The target is ribose 5-phosphate isomerase from Clostridium: MINIEKYRVVVDVLCKYYKITNFDLLYLLKNKECKYLFLLLLKEYGCLEKDKLIDELMFSSNKSINYNLKKAEERLLINKQFRDNYVILDKTIKND

The starting binder is an antibody Fv with heavy and light variable domains: VH: EVQLQQSGTVLARPGASVKMSCEASGYTSIYPIIHWVKQRPGQGLEWIGAIDPDSGRISYIQKFKGKAKLTAVTSTTSVYMELSSLTNEDSAVYYCTLSFLGSPLLYWGQGTLVTVSA VL: EIVLTQSPVTLSVTPGDSVSLSCRASRDVSDFLHWFQQTSHESPRLLIKYASRSMSGIPSRFSGSGSGTDFTLSINSVETEDFGMYFCQQQGRSQNTFGGGTKLEIK

Predicted structure:
């Protein structure tokens, strides 16, 4: 079952990191790397409920979410800046 | 089952203020946001603003800054809208509507009718 | 601020006709454009999200298309329960706007 409190923390931390308000989440997620960080963090904290992302957010299908998640995991392995961003965000969420 | 319950009809005089309520329940949403929408009789919809009930963060469209004031009970989905300095132009049905952060306006309340007359 | 212009303002049709309702945005809104239906004395309901994705339970005769600035709601073979108002709405950063609406009425 989704951990709603942890989901709120992930969203709030991600938005604060990129210096936007939560109201701007949809436009943040247009950026590919921000979308990847969002999906990776949701997965890490047990909040990745694909049906809810499709029903309540702009994600189109399970297939699309799985594809983006796979690409996010590959980028985490090969891109230092992306990995550094992920590590900072992950540490921030753990301290919250 | 998601429900948005709004407070009842308001009759008010010009220059007065009114405060109306909206309570959202029955959802398993990941991040609820409450919005307010105005509709004058026989006319279209005007978005007024939104509030995150948990944090109290608010956004207004410019036309309604100073006219509308949104507040929330902390850590609930009970929200209020106060309209000040009422005129005939404020006579309308006011809807509250629920989105989740980043989603469309998914669920709508039944509306609160406000009538301003001398 | 983003302005949505709907046309025509009124469509008078006979049940069975097929129609298209237009919504034009003053600037690019990607596919963050939604369509609402409001039949008499009821709250609006969401028909189409993100330009082209039908909500669960919406009859298949309703479809949406477009992106950027030009959007269309299509109704194949209008039925009597379809008469009413149709609004487009863009989902902006911290603000949202509605179009002026198209009234679908019986000829």
């Amino acid at each position: 079952m989704i951990n709603i409190e942890k989901y709120r923390v992930v969203v709030d931390v991600l938005c604060k990191y990129y210096k936007i308000t939560n109201f701007d989440l949809l436009y943040l997620l247009k950026n590919k790397e921000c979308k990847y960080l969002f999906l990776l963090l949701l997965k890490e904290y047990g909040c990745l409920e694909k049906d809810k992302l499709i029903d309540e957010l702009m994600f189109s299908s399970n297939k699309s979410i799985n594809y983006n998640l796979k690409k996010a995991e590959e980028r985490l392995l090969i891109n230092k800046q992306f990995r550094d961003n992920y590590v900072i965000l992950d540490k921030t969420i753990k301290n919250d | 089952e998601v429900q948005l319950q709004q407070s009842g009809t308001v009759l008010a005089r010009p220059g007065a203020s009114v405060k109306m309520s909206c309570e959202a329940s029955g959802y398993t949403s990941i991040y609820p946001i409450i919005h307010w929408v105005k509709q004058r009789p026989g006319q279209g919809l005007e978005w007024i603003g939104a509030i995150d009930p948990d944090s109290g963060r608010i956004s207004y469209i410019q036309k309604f800054k100073g006219k509308a004031k949104l507040t929330a009970v902390t850590s609930t989905t009970s929200v209020y809208m106060e309209l000040s300095s009422l005129t005939n132009e404020d006579s309308a049905v006011y809807y509250c509507t629920l989105s989740f952060l980043g989603s469309p306006l998914l669920y709508w309340g039944q509306g609160t009718l406000v009538t301003v007359s001398a | 601020e983003i302005v949505l212009t709907q046309s025509p303002v009124t469509l008078s049709v006979t049940p069975g006709d097929s129609v298209s309702l237009s919504c034009r945005a003053s600037r690019d809104v990607s596919d963050f454009l939604h369509w609402f239906q409001q039949t008499s004395h009821e709250s609006p309901r969401l028909l189409i999200k993100y330009a082209s994705r039908s909500m669960s339970g919406i009859p298949s005769r309703f479809s949406g298309s477009g992106s950027g600035t030009d959007f269309t709601l299509s109704i194949n073979s209008v039925e009597t329960e379809d008469f009413g108002m149709y609004f487009c709405q863009q989902q902006g950063r911290s603000q949202n706007t509605f179009g002026g609406g198209t009234k679908l009425e019986i000829k």

The site spans helices and loops of the target. The heavy chain covers target Tyr7, Arg8, Asp12, Asn22, Phe23 and Glu56, while the light chain meets target Leu26, Tyr27 and the stretch from Ile54 to Ser60. Numbering runs sequentially along each chain and follows no antibody scheme.

All structures and outcomes here are computed predictions, untested by experiment. Each round compares one mutation with the baseline, the best design so far.

## Round 1: heavy Pro32

With glutamate in place of heavy Pro32, predicted binding goes down. The proline only grazes target Arg8, and glutamate finds no lasting partner. Next door, heavy Tyr31 loses its hydrogen bonds to target Asp12 and Asn22, so the rigid proline may help position it.

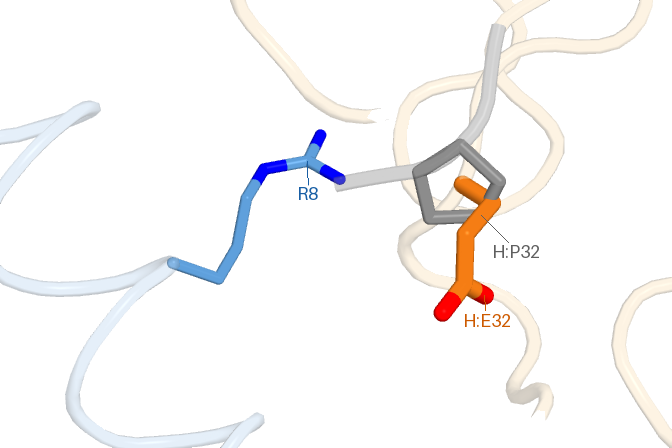
Glutamate in place of heavy Pro32 near target Arg8, with the old side chain gray, the new one orange and the target blue. The close-ups each come from a single predicted structure, whose polar contacts are dashed; the text goes by what most predictions agree on, which may be fewer bonds.

## Round 2: heavy Tyr31

Valine in place of heavy Tyr31 weakens modelled binding. The tyrosine lies against target Tyr7, Arg8 and Val11 and hydrogen-bonds to Asp12 and Asn22. Valine, lacking both ring and hydroxyl, manages only a backbone hydrogen bond to Arg8.

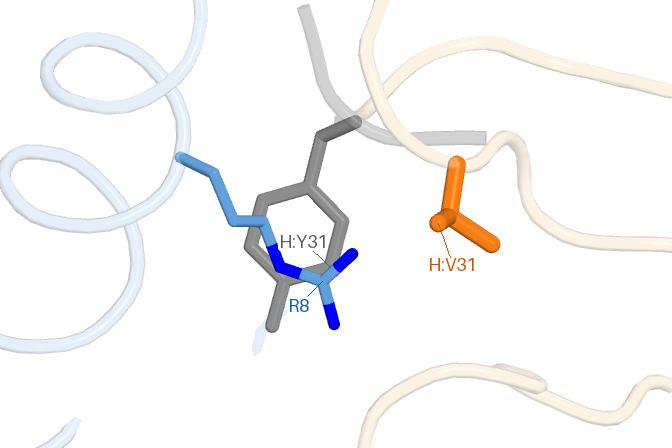
Valine in place of heavy Tyr31 near target Arg8, with the old binder overlaid on the new pose.

## Round 3: light Lys49

When aspartate goes in place of light Lys49, predicted binding is weakened. This framework lysine hydrogen-bonds to the backbone of target Ile54 and Asp55. Aspartate is shorter, cannot donate such bonds, and makes no stable contact.

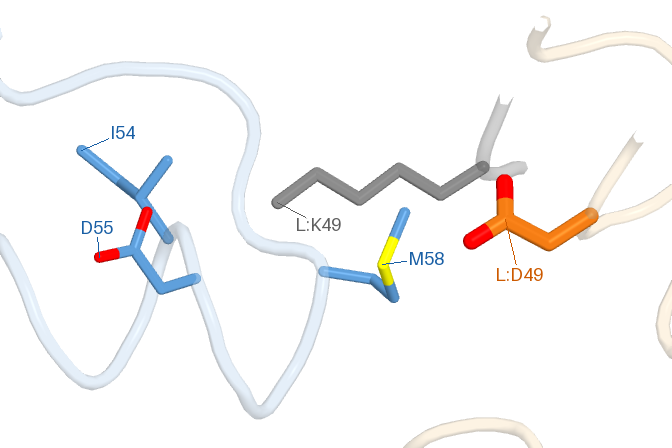
Aspartate in place of light Lys49, with target Ile54, Asp55 and Met58.

## Round 4: heavy Ser29

The takeaway for threonine in place of heavy Ser29 is that computed binding holds steady. Serine brushes target Ile4 and Glu56, and threonine brushes only Ile4. The extra methyl seems to add little, and the baseline keeps serine.

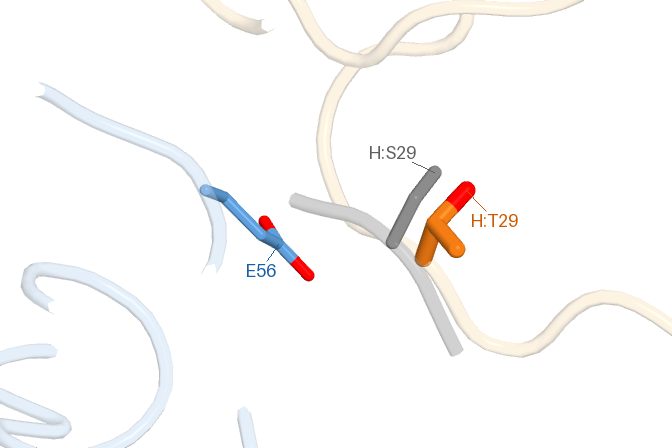
Threonine in place of heavy Ser29, with target Glu56.

## Round 5: light Tyr50

Carrying phenylalanine in place of light Tyr50, the antibody is predicted to bind better. The ring still rests against target Leu57 and Met58 and now reaches Leu26 too. Shedding the hydroxyl may help it settle into this hydrophobic patch. The mutation joins the baseline.

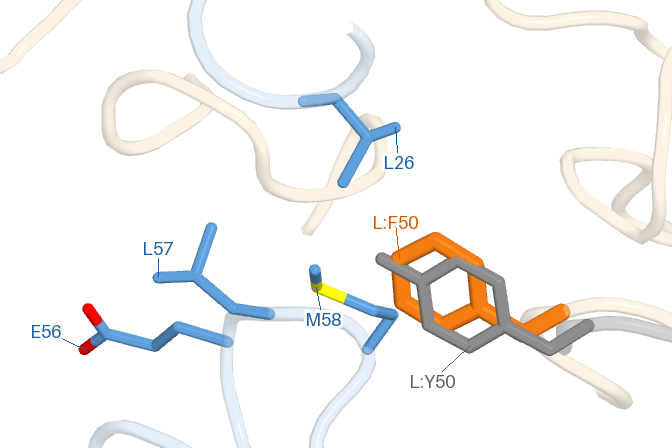
Phenylalanine in place of light Tyr50, with target Leu26, Glu56, Leu57 and Met58.

## Round 6: heavy Gly102

Put phenylalanine in place of heavy Gly102, and recognition of the target is expected to deteriorate sharply. Glycine hardly meets the target, whereas the ring presses against its Leu25, Leu26, Leu29 and Leu57. But heavy Leu101 loses contact with target Phe23, and heavy Arg57 loses a hydrogen bond to target Asn22. The added bulk probably disturbs the surrounding fit.

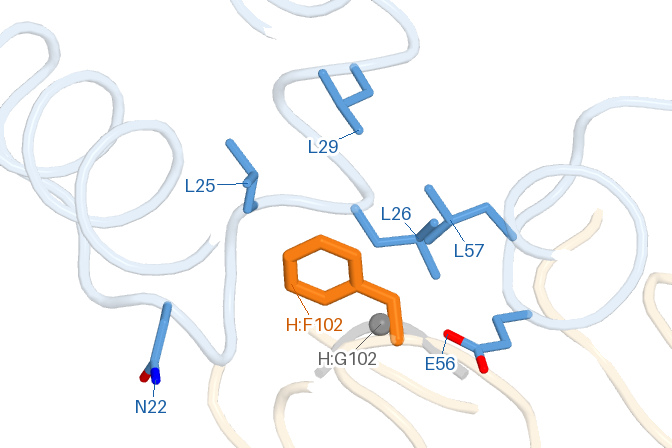
Phenylalanine in place of heavy Gly102, with target Leu25, Leu26, Leu29 and Leu57.

## Round 7: heavy Ser103

With alanine in place of heavy Ser103, modelled binding goes down. Both sit against target Glu56, and alanine even adds a backbone-to-backbone hydrogen bond, so the local contacts don't explain the drop. The cost may lie elsewhere, as heavy Arg57 and Leu101 suffer the same losses as in round 6.

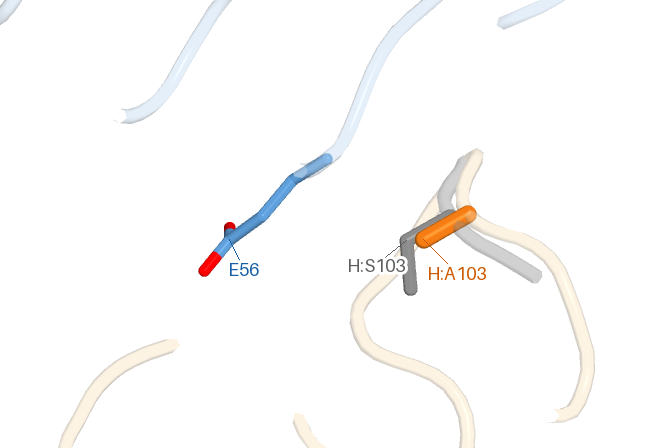
Alanine in place of heavy Ser103, with target Glu56.

## Round 8: light Gly92

Lysine in place of light Gly92 greatly weakens predicted binding. Lysine leans on target Tyr27, which glycine only skims, but nearby light Ser94 loses a hydrogen bond to target Asp24. This loop may need glycine's small size or backbone freedom.

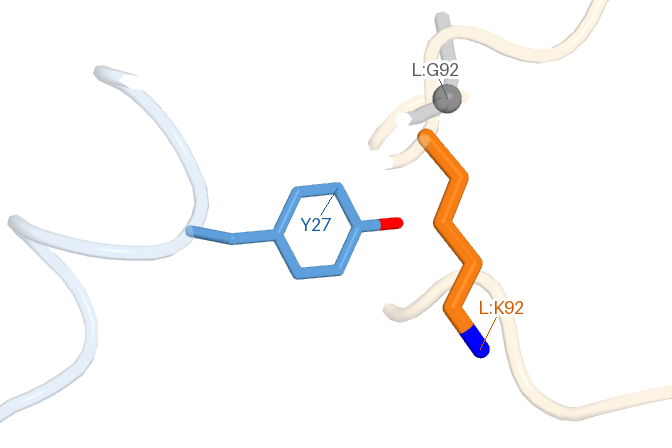
Lysine in place of light Gly92, with target Tyr27.

## Round 9: heavy Tyr31

When valine goes in place of heavy Tyr31, now alongside light Phe50, computed binding is severely weakened. Tyrosine's broad contact and its hydrogen bonds to target Asp12 and Asn22 give way to a faint touch on Arg8. Heavy Leu101 also comes away from target Phe23 and Leu25, suggesting that the tyrosine anchors more than its own loop.

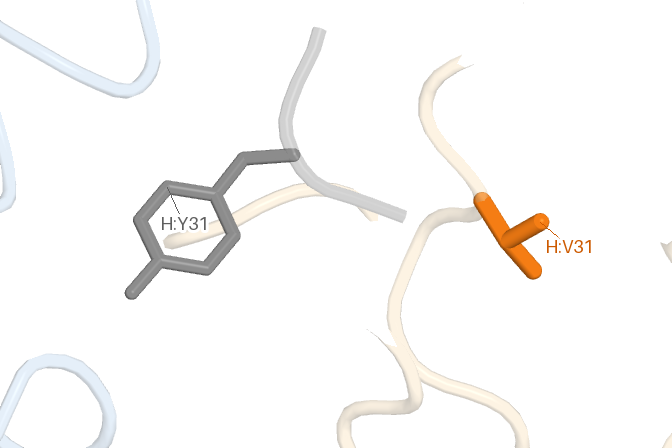
Valine in place of heavy Tyr31, with the old binder overlaid on the new pose and no target residue near enough to draw.

## Round 10: heavy Ser103

For glutamate in place of heavy Ser103, the takeaway is that predicted binding deteriorates badly. Glutamate keeps serine's contact with target Glu56 and adds a hydrogen bond to its backbone. It also brings negative charge to an acidic stretch, and repulsion could explain why it fares worse than alanine.

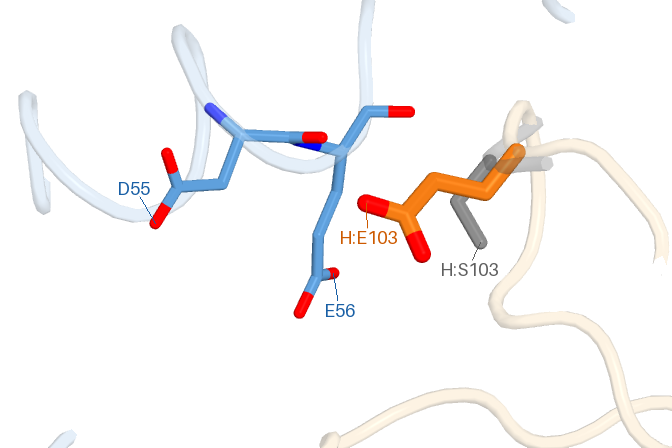
Glutamate in place of heavy Ser103, with target Asp55 and Glu56.

## Round 11: heavy Ile30

Carrying valine in place of heavy Ile30, the antibody improves in modelled binding. In the baseline, isoleucine only grazes target Ile4, Lys52 and Glu56. The smaller valine nestles against Ile4 and Tyr7, and heavy Ser29 gains a hydrogen bond to target Glu56. The closer fit apparently outweighs some lost contact with target Asn22, and valine is carried forward.

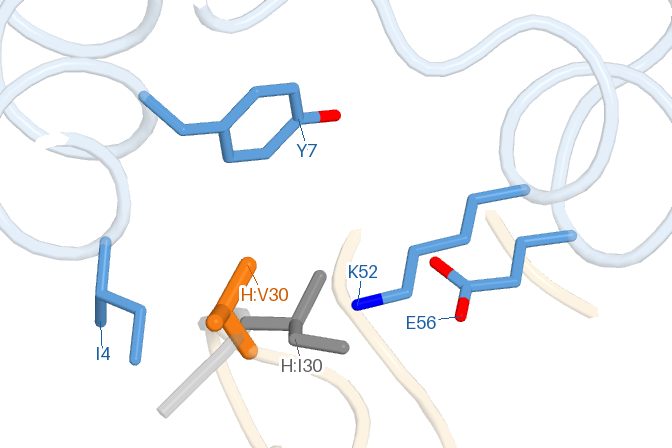
Valine in place of heavy Ile30, with target Ile4, Tyr7, Lys52 and Glu56.

## Round 12: light Lys49

Put aspartate in place of light Lys49 on this baseline, and recognition is predicted to fall steeply. The hydrogen bonds to the backbone of target Ile54 and Asp55 vanish again. As in round 3, a salt bridge forms between light Asp31 and target Lys30 but does not appear to compensate.

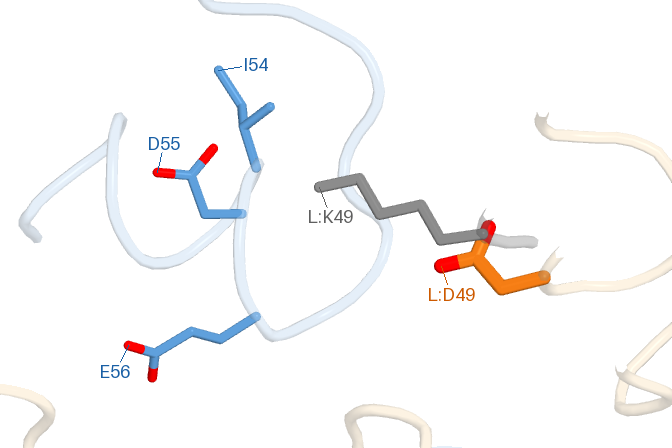
Aspartate in place of light Lys49, with target Ile54, Asp55 and Glu56.

## Round 13: heavy Ile58

With valine in place of heavy Ile58, computed binding stays put. Either side chain makes only glancing contact with target Phe23, so there is probably little to gain or lose. Isoleucine stays.

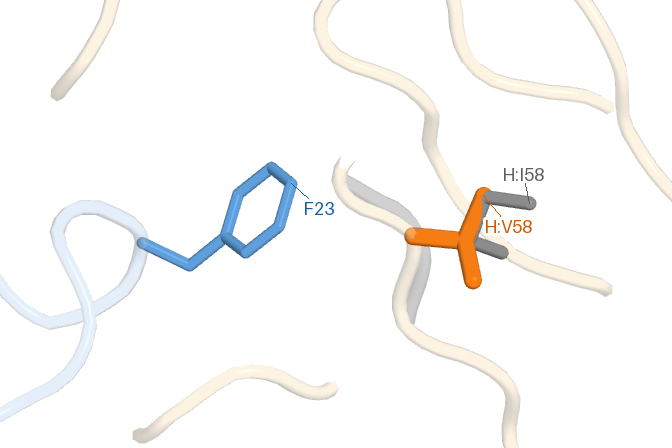
Valine in place of heavy Ile58, with target Phe23.

## Round 14: light Phe50

Tyrosine in place of light Phe50 leaves predicted binding about as it is. The restored tyrosine keeps the contacts with target Leu26, Leu57 and Met58 and hydrogen-bonds to the backbone of Glu56. Phenylalanine stays, but its advantage in round 5 may depend on context, since here either ring reaches Leu26.

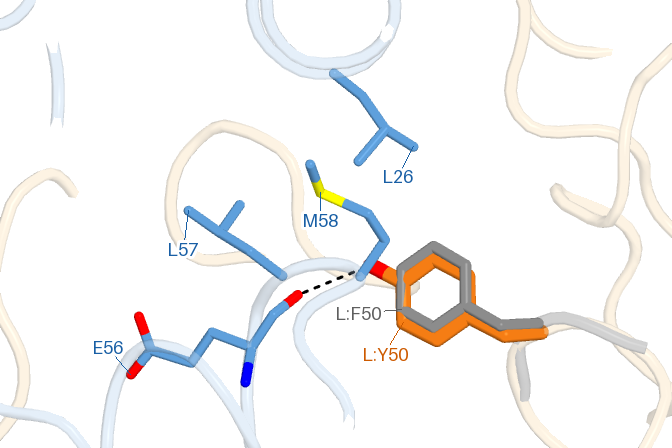
Tyrosine in place of light Phe50, with target Leu26, Glu56, Leu57 and Met58.

## Round 15: heavy Ser29

When tryptophan goes in place of heavy Ser29, modelled binding is much weakened. Serine's hydrogen bond to target Glu56 is traded for ring contacts with Tyr7, Lys52, Leu53 and Glu56. Heavy Tyr31 meanwhile loses target Tyr7, so a position that tolerates threonine seems too cramped for tryptophan.

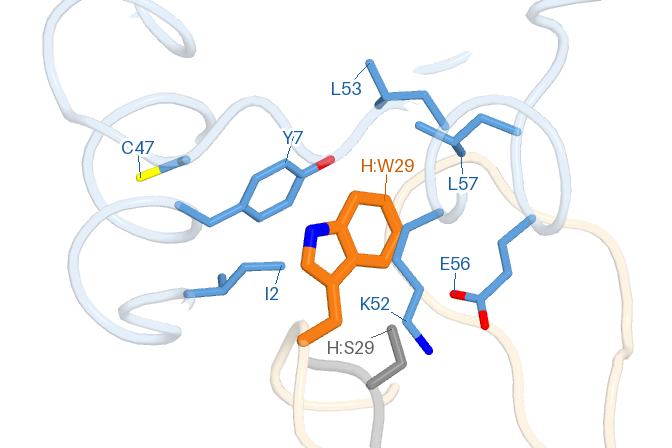
Tryptophan in place of heavy Ser29, with target Tyr7, Lys52, Leu53 and Glu56.

## Round 16: heavy Ser59

The takeaway for aspartate in place of heavy Ser59 is a large drop in predicted binding. Both residues touch target Phe23, but an aromatic face is probably a poor neighbour for a negative charge. Heavy Leu101 also loses its hold on that ring.

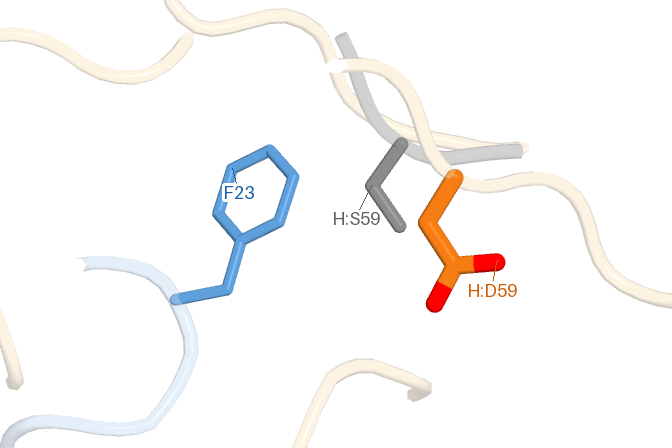
Aspartate in place of heavy Ser59, with target Phe23.

## The resulting design

The best design carries phenylalanine in place of light Tyr50 and valine in place of heavy Ile30, and is predicted to bind far better than the start, with a confidently modelled interface.

Its sequence is: VH: EVQLQQSGTVLARPGASVKMSCEASGYTSVYPIIHWVKQRPGQGLEWIGAIDPDSGRISYIQKFKGKAKLTAVTSTTSVYMELSSLTNEDSAVYYCTLSFLGSPLLYWGQGTLVTVSA VL: EIVLTQSPVTLSVTPGDSVSLSCRASRDVSDFLHWFQQTSHESPRLLIKFASRSMSGIPSRFSGSGSGTDFTLSINSVETEDFGMYFCQQQGRSQNTFGGGTKLEIK

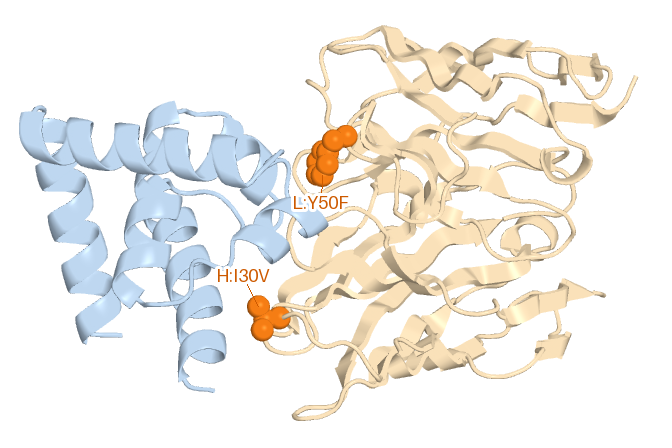
The final complex, with the target pale blue, the binder pale orange and the mutated side chains as orange spheres.

## What this target wants

The predictions favor two anchors: tyrosine at heavy 31, with its ring against target Tyr7, Arg8 and Val11 and hydrogen bonds to Asp12 and Asn22, and lysine at light 49, reaching the backbone of target Ile54 and Asp55. They also favor a compact hydrophobic residue at heavy 30 and an aromatic ring at light 50, facing target Leu26, Leu57 and Met58.

In the final model, heavy Asp52 and Asp54 form salt bridges with target Arg8, while heavy Leu101 and light Phe32 supply hydrophobic contact, though no round tests these positions.

The predictions lean toward keeping proline at heavy 32, glycine at heavy 102 and light 92, and small hydroxyl-bearing side chains at heavy 29, 59 and 103. They disfavor new negative charge beside target Phe23, Asp55 or Glu56, and bulk at heavy 29, heavy 102 or light 92, where a larger side chain gains contacts of its own while others are lost around it.